# Designing a minibinder against a tetratricopeptide repeat protein

The target is a tetratricopeptide repeat-containing protein from Proteiniborus ethanoligenes.

Target sequence: MLGTGNKSNYMEIIEKKHADIDNGNEDSNKSFMKELKVIDPEGYRLLKSQDKQIKAVQATDEKYAEDKDIDWIINFWEEIWKDGGPKFEGSGWMFRLPDLYIKAKRYDDAIAIVQKIKKTKGSYYLNKANSYITKIEERRAKEATKKIK

Starting binder: SFRDIMNMLFLLSRLFGMTIEELLEKFGIDPDDFGLDNFDFDNFDDLRKLFKALFDKAKEEVKNE

In silico complex, binder last:
């Protein structure tokens, strides 16, 4: 785990990266990653894993936009959730699988994953998760009415 | 870039042993003040401003140790 004596150096690496981004220095990433690998090798490995997932998600969304294969993209996100869910905590990613289940009309699966987000990802997502549950139940009820008619 | 901001947020989270949500609560930062409902990434400039606010608070916290 990151040691107590390295906090100042850690903050300096982050500050330098931020300043490079503000100045438009796109070459900074190699230096940043090299310095990180020295002071926090485990953090370096975890960050590379996050970068790999970001790239895979972006590529998957591009392919889905072309072929609309919803079963394929659902399977992709189900594999991510087997591994603990998105490595990044943005709500656009956190609720991607619920959105896909809703589109596929798999409402029980959508509710289950939203409840998992609510239970395991902290209070920040509570309001959005509750809104999702309401939306899912409204869609399920509307579809049940159509089938009766 | 978006990835660069996310990488820096990840490192802050790791440094403090807290999720970004927990850090925001710790430092009294409301993401709604930056137009970021549930970390929606539609506005890169607002995300950069949120990161800057969070980083400045984190830097003060490390200094006070």
């Amino acid at each position: 785990m990151l040691g107590t004596g390295n906090k100042s150096n850690y903050m300096e690496i982050i500050e330098k990266k931020h300043a490079d981004i503000d100045n438009g220095n796109e070459d900074s990433n190699k230096s940043f990653m090299k310095e990180l690998k020295v002071i926090d090798p485990e953090g370096y490995r975890l960050l590379k894993s996050q970068d790999k997932q970001i790239k895979a998600v972006q590529a998957t969304d591009e392919k889905y936009a072309e072929d609309k294969d919803i079963d394929w993209i659902i399977n992709f996100w189900e594999e991510i959730w087997k591994d603990g869910g998105p490595k990044f905590e943005g709500s656009g990613w956190m609720f991607r699988l619920p959105d896909l289940y809703i589109k596929a009309k798999r409402y029980d699966d959508a509710i289950a994953i939203v409840q998992k987000i609510k239970k395991t990802k902290g209070s920040y997502y509570l309001n959005k998760a509750n809104s999702y549950i309401t939306k899912i139940e409204e869609r399920r009820a509307k579809e049940a009415t159509k089938k009766i008619k | 870039s978006f990835r660069d901001i996310m990488n820096m947020l990840f490192l802050l989270s790791r440094l403090f042993g807290m999720t970004i949500e927990e850090l925001l609560e710790k430092f009294g930062i409301d993401p709604d003040d930056f137009g970021l409902d549930n970390f929606d990434f539609d506005n890169f400039d607002d995300l950069r401003k949120l990161f800057k606010a969070l980083f400045d608070k984190a830097k003060e916290e490390v200094k006070n140790e």

The structures here are computed rather than measured, so read every effect on binding as a prediction.

## Round 1: E21L and F39K

Problem: Does predicted binding survive E21L and F39K intact?

Solution: Yes, intact, and the starting design remains the current lead. In the binder's second helix, Glu21 lies near the like charge of target Glu89. Leucine removes that pairing and packs against target Tyr124 and Tyr125. However, the binder's loop residue Phe39 also rests on Tyr124, and lysine finds no steady partner. Gain and loss may cancel.

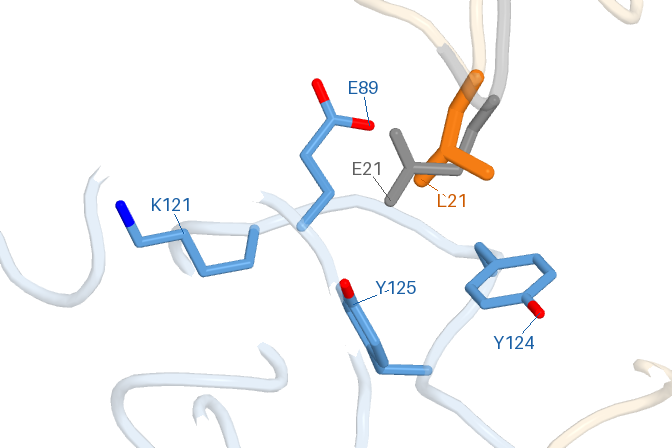
Binder substitution E21L beside target Glu89, Tyr124 and Tyr125, with the old side chain gray, the new one orange and target residues blue. The close-ups each come from a single predicted structure, whose polar contacts are dashed; the text counts only contacts that most of the models share.

## Round 2: M6R and N7Q

Problem: Suppose M6R and N7Q were present. Would we expect a poorer binder?

Solution: No, about as good as before, so the lead stands. In the binder's first helix, Arg6 keeps methionine's contact with target Phe88 and adds a hydrogen bond to Gln50 and a salt bridge to Asp51. Gln7 trades asparagine's hydrogen bond to target Gln50 for bonds to Lys17 and Asn29. Polar groups must shed water to pair up, which may offset these additions.

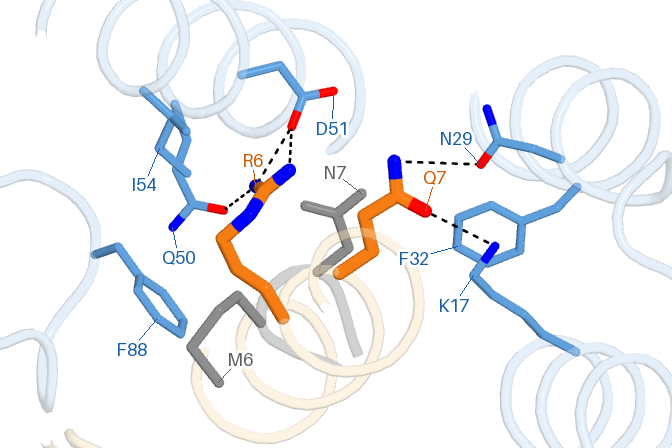
M6R and N7Q with target Lys17, Asn29, Gln50, Asp51 and Phe88.

## Round 3: M6L and F51Y

Problem: Would the M6L, F51Y variant be a stronger or a weaker candidate for binding?

Solution: Neither; it seems equivalent in the models, and is not kept. Binder Leu6 touches target Ile54 as well as Phe88. In the binder's third helix, Tyr51 hydrogen-bonds to target His18 but gives up phenylalanine's packing on Ile14, apparently a fair exchange.

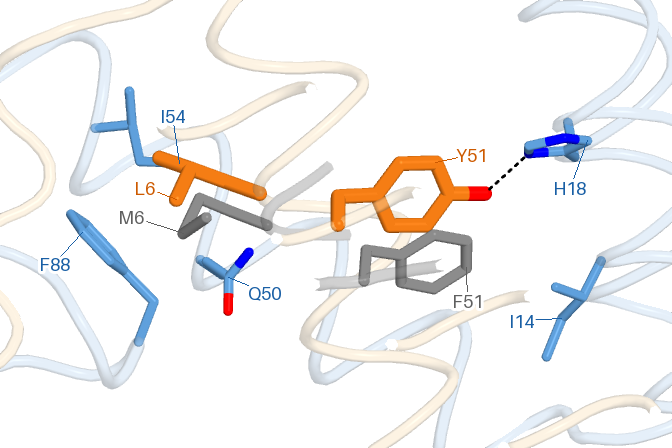
M6L and F51Y with target Ile14, His18, Ile54 and Phe88.

## Round 4: N7F, K52Y and E65K

Problem: Rate N7F, K52Y and E65K for their predicted effect on binding.

Solution: Harmful, most likely, so the lead is unchanged. Binder Phe7 packs against target Phe32, Leu47 and Asp51 but cannot hydrogen-bond to Gln50. Binder Tyr52 adds a bond to target His18. At the binder's tail, E65K turns a salt bridge with target Lys7 into a meeting of positive charges. Either lost polar interaction could be responsible.

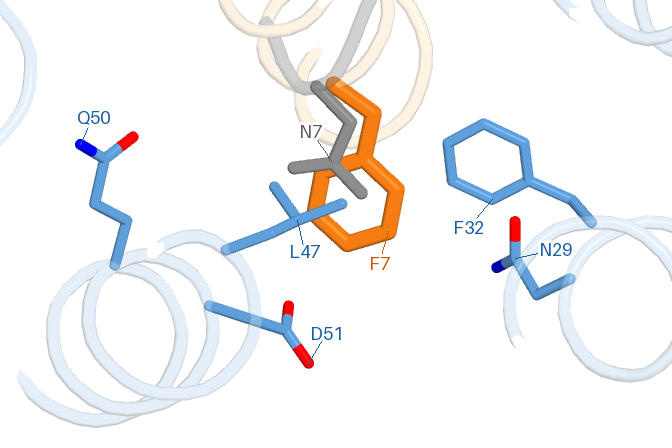
N7F with target Phe32, Leu47, Gln50 and Asp51.

## Round 5: F10L and L11E

Problem: Does modelled binding come through F10L and L11E intact?

Solution: No, it weakens sharply, and both are dropped. In the lead's first helix, Phe10 lies against target Leu46, Leu47 and Gln50, while Leu11 sits among target Tyr10, Ile14, Phe32 and Leu36. The variant cannot be placed reliably, leaving no new contacts to read. Burying a carboxylate in such an oily site is probably costly, though losing the ring may also matter.

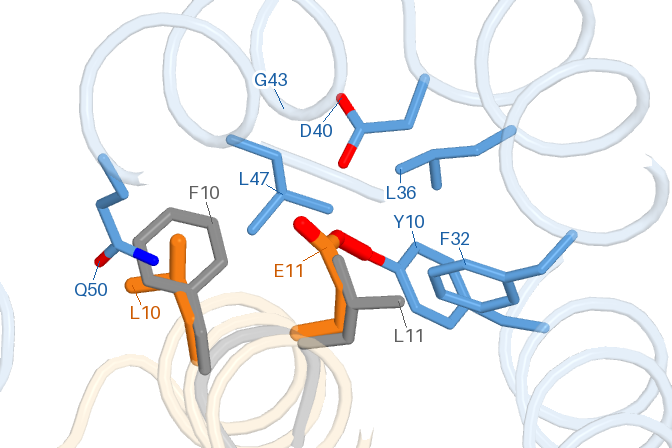
F10L and L11E with target Tyr10, Phe32, Leu36 and Leu47.

## Round 6: R3Y, L11T and L12F

Problem: Suppose the first helix carried R3Y, L11T and L12F. Would predicted binding be poorer?

Solution: Yes, poorer, and we keep the current lead. Binder Tyr3 lies on target Ile54 and Gln58, whereas arginine lay by Asp51 and Lys55. Binder Thr11 and Phe12 touch the same target residues as the leucines they replace, so the contacts offer no clear explanation. Threonine's polar hydroxyl or phenylalanine's bulk might fit poorly.

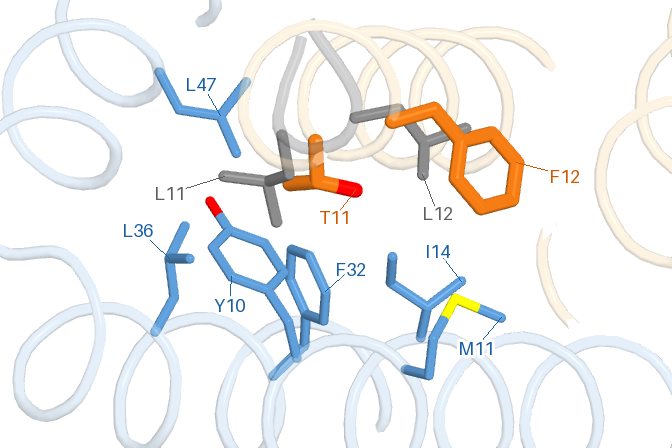
L11T and L12F with target Tyr10, Met11, Ile14, Phe32 and Leu36.

## Round 7: N7Q and L11A

Problem: Would the N7Q, L11A variant be a stronger or a weaker candidate?

Solution: Stronger, the models suggest, and it becomes the current lead. Binder Gln7 leaves target Gln50 and hydrogen-bonds to Lys17, Asn29 and Asp51. One helical turn away, Ala11 keeps target Tyr10 and Ile14 while releasing Phe32 and Leu36. N7Q brought no gain alongside M6R, so context seems to matter. Perhaps a small, nonpolar neighbor lets the longer amide settle in.

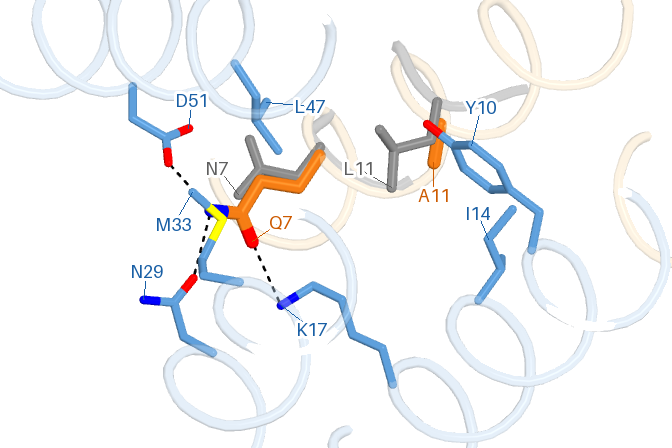
N7Q and L11A with target Tyr10, Ile14, Lys17, Asn29 and Asp51.

## Round 8: R3L, S13Q and L15A

Problem: Rate R3L, S13Q and L15A as modifications to predicted binding.

Solution: Beneficial, most likely, and all three enter the lead. Binder Leu3 stays against target Asp51 and exchanges Asn29 for the hydrophobic Ile54. Binder Gln13 only grazes target Phe88, where serine had no steady partner. Ala15 retains target Tyr10 but releases Lys7 and Met11, which binder Phe16 and Leu12 respectively pick up. The first helix may sit more snugly, although no single substitution can claim the credit.

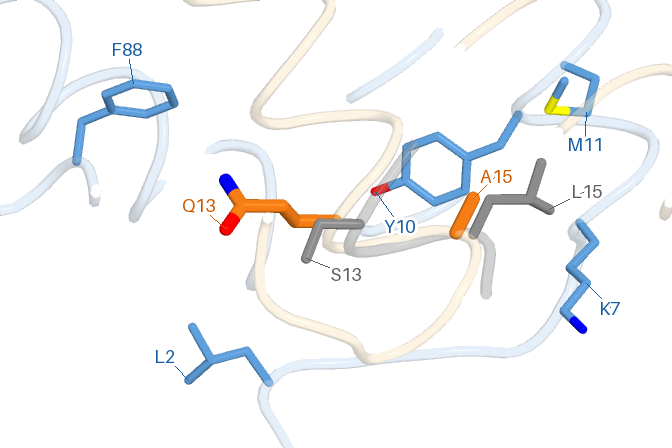
S13Q and L15A with target Lys7, Tyr10, Met11 and Phe88.

## Round 9: F2Y and K52E

Problem: Is binding expected to survive F2Y and K52E intact?

Solution: Yes, intact, though with no gain to carry forward. Near the binder's start, Tyr2 keeps phenylalanine's packing on target Ile54 and adds a hydrogen bond to Trp93. Binder residue 52 only brushes target His18 with either charge. Elsewhere, the salt bridge from binder Lys59 to target Glu15 disappears, possibly offsetting the new bond.

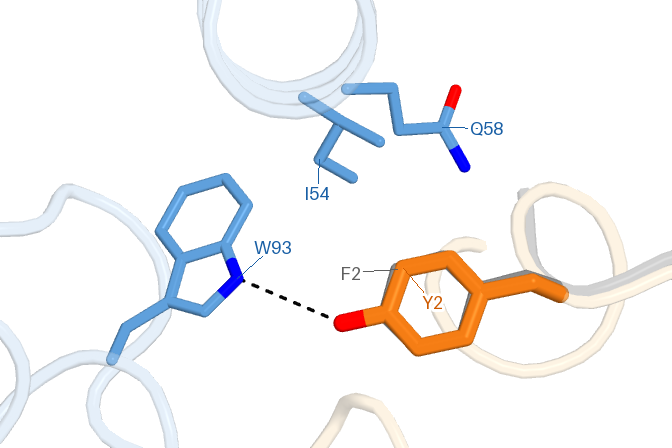
F2Y with target Ile54, Gln58 and Trp93.

## Round 10: M6R, I20Q and K52E

Problem: Suppose M6R, I20Q and K52E were present. Would the models show a poorer binder?

Solution: No, about as good as before, and the lead stays. Binder Arg6 packs on target Ile54 and Phe88 just as methionine does, since its stem is also nonpolar. In the second helix, Gln20 rests on target Glu89, which isoleucine hardly reaches. Binder Glu52 hydrogen-bonds to target His18, but the bridge from binder Lys59 to target Glu15 is again lost.

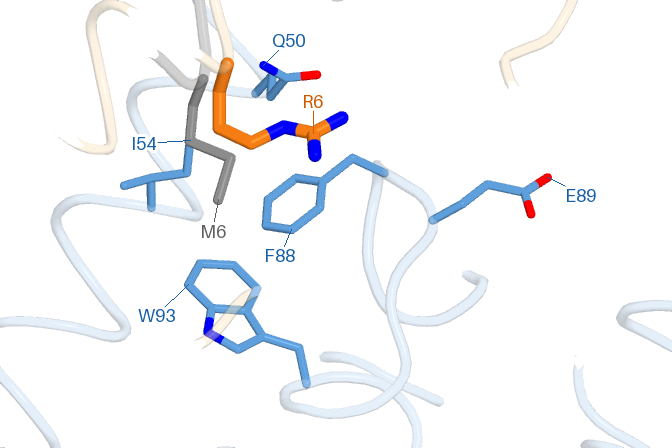
M6R with target Ile54, Phe88 and Glu89.

## Round 11: M6R, I20Q and L24Q

Problem: Would M6R, I20Q and L24Q make a stronger or a weaker candidate?

Solution: Stronger, by prediction, and this variant takes the lead. Binder Arg6 keeps its packing and now hydrogen-bonds to the backbone of target Glu89. The backbones of binder Gln20 and Glu21 also bond to Glu89, plausibly anchoring the second helix to this target loop. Binder Gln24 merely skims target Tyr124, where leucine made no steady contact. Against the previous round, the difference lies in adding L24Q, retaining Lys52, or both.

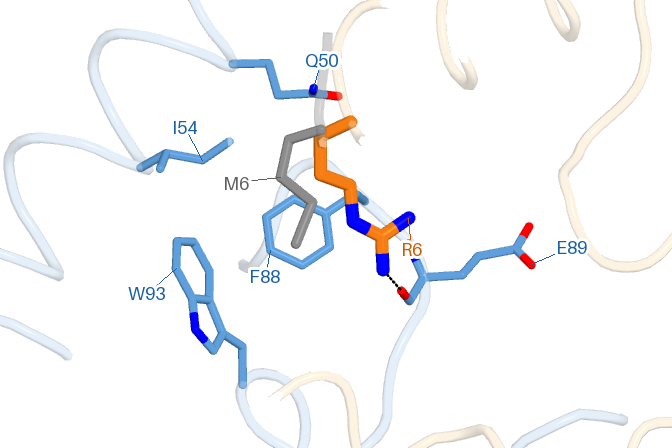
M6R beside target Ile54, Phe88, Glu89 and Trp93.

## Round 12: R14N, Q20K and E61W

Problem: Rate the expected effect of R14N, Q20K and E61W on binding.

Solution: Very harmful, most likely, so none is kept. In the binder's first helix, Arg14 forms a salt bridge with target Asp40 and packs on Tyr10 and Gly43. Short, neutral asparagine retains only Tyr10. Binder Lys20 loses hold of target Glu89 despite their opposite charges. Near the binder's end, Trp61 packs on target Lys7, which glutamate scarcely met, but this apparently cannot repay the lost anchors.

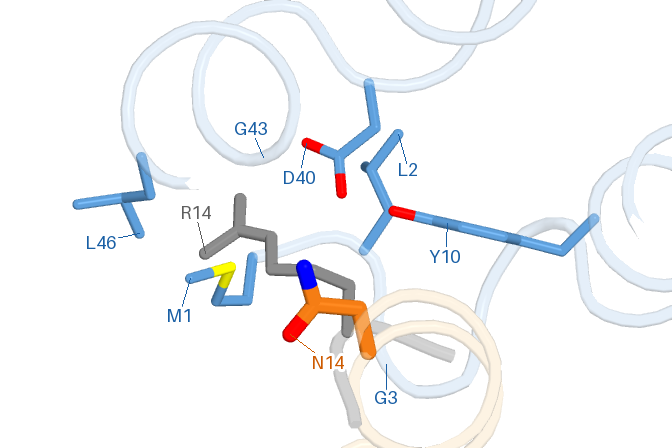
R14N with target Tyr10, Asp40 and Gly43.

## Round 13: L3W, L12R and E61Q

Problem: Does computed binding survive L3W, L12R and E61Q intact?

Solution: No, it weakens greatly, and the lead holds. Binder Trp3 touches target Asp51, Ile54 and Lys55 as leucine does, while Gln61 loses a faint contact with target Lys7. Binder Arg12 abandons the hydrophobic Met11 and Ile14 of the target for a salt bridge with Glu89, and binder Arg6 loses its bond to that residue's backbone. The lost nonpolar packing is a plausible cause, though it is not tested alone.

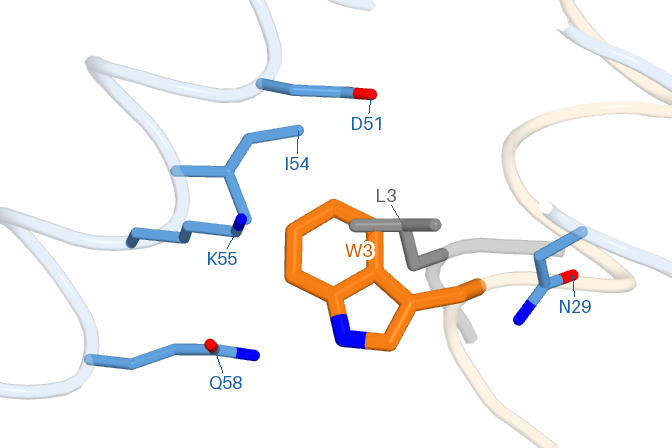
L3W with target Asp51, Ile54 and Lys55.

## Round 14: A15G and F51L

Problem: Suppose A15G and F51L were present. Would this be a poorer binder in the models?

Solution: Yes, a poorer one, and it is set aside. Binder Gly15 lacks the methyl group that rested on target Tyr10, and glycine tends to loosen helices. Binder Leu51 makes no steady contact where phenylalanine covered target Ile14 and His18. Both substitutions probably remove useful packing.

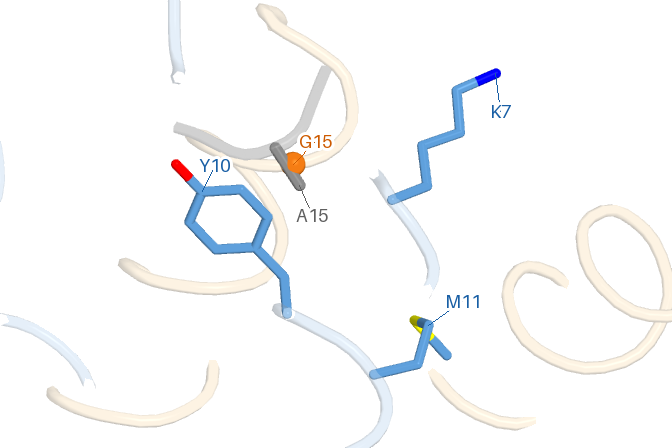
A15G with target Lys7, Tyr10 and Met11.

## Round 15: A15M, F16Y and A58P

Problem: Would the A15M, F16Y, A58P variant be a stronger or a weaker candidate?

Solution: Much weaker, it seems from the models, so the lead remains. Binder Met15 reaches beyond target Tyr10 to Lys7, Met11 and Ile14, while Tyr16 has only a slight hold on Lys7 compared with phenylalanine. Binder Pro58 loses alanine's contact with target Met11, and the whole binder shifts. Proline may distort the third helix, or methionine may crowd the first.

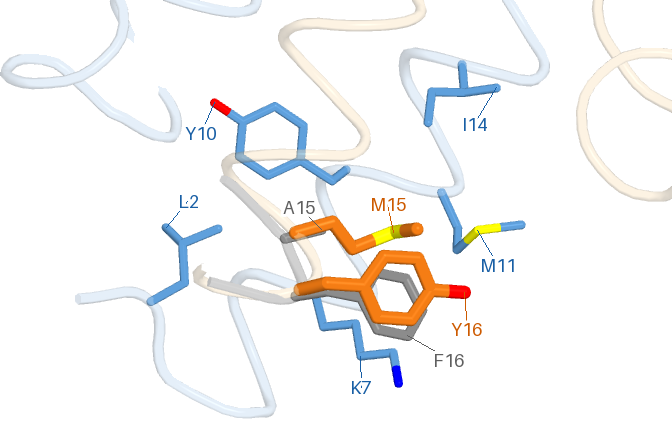
A15M and F16Y with target Lys7, Tyr10, Met11 and Ile14.

## Round 16: R14V, E21D and F55G

Problem: Rate R14V, E21D and F55G for predicted binding.

Solution: Severely harmful, most likely, and they are discarded. Binder Val14 keeps target Tyr10 but cannot bridge to Asp40. Binder Asp21 trades the backbone bond to target Glu89 for hydrogen bonds to Ser123 and the Tyr124 backbone. In the third helix, Gly55 loses all of phenylalanine's packing on target Met11, Ile14 and Glu15. The binder shifts position, perhaps because several supports vanish together.

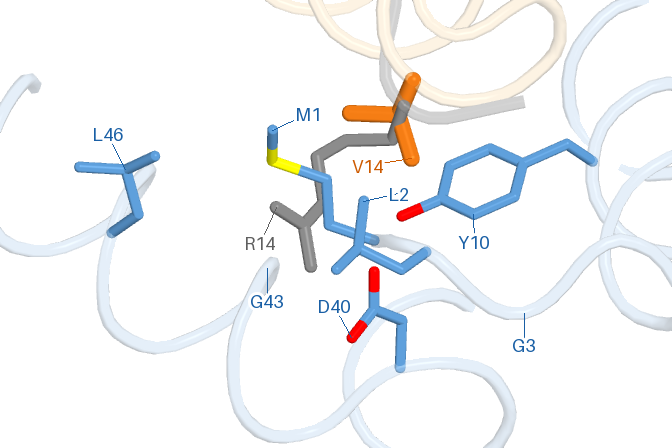
R14V beside target Tyr10, Asp40 and Gly43.

## The final design

The best design comes from round 11 and is predicted to bind far better than the start. It carries R3L, M6R, N7Q, L11A, S13Q, L15A, I20Q and L24Q.

Final binder: SFLDIRQMLFALQRAFGMTQEELQEKFGIDPDDFGLDNFDFDNFDDLRKLFKALFDKAKEEVKNE

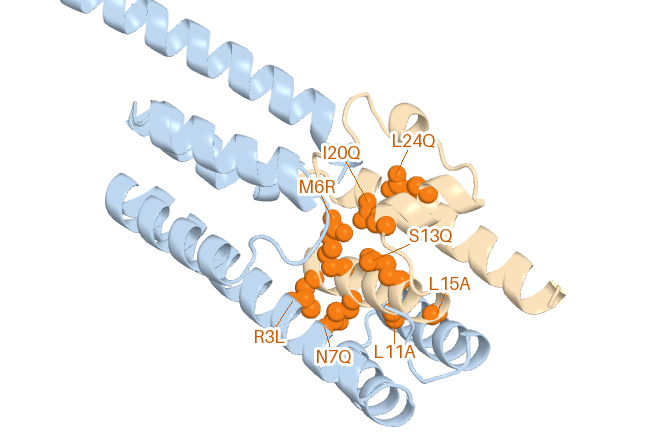
The final complex, with the target pale blue, the binder pale orange and side chains that differ from the start as orange spheres.

## What this target wants

Most substitutions come in groups, so preferences at single positions are inferences. The predictions favor nonpolar cover for target Met11, Ile14 and His18, supplied by binder Met8, Leu12, Phe51 and Phe55. Binder Phe10 covers target Leu46 and Leu47, while Phe2, Leu3 and the stem of Arg6 gather on target Ile54. At binder positions 11 and 15, the best design uses small, helix-friendly alanine.

Around this packing, the predictions favor well-placed polar groups. Binder Gln7 bonds to target Lys17, Asn29 and Asp51, and binder Arg6, Thr19, Gln20 and Glu21 hold target Glu89. Binder Arg14 pairs with target Asp40, and binder Glu65 with target Lys7.

The models argue against charge at binder positions 11 and 12, lysine at 65, replacing Arg14 with a short neutral residue, shrinking the phenylalanines at 10, 51 and 55, and putting glycine or proline in the contacting helices. An extra hydrogen bond or salt bridge often leaves predicted binding no better.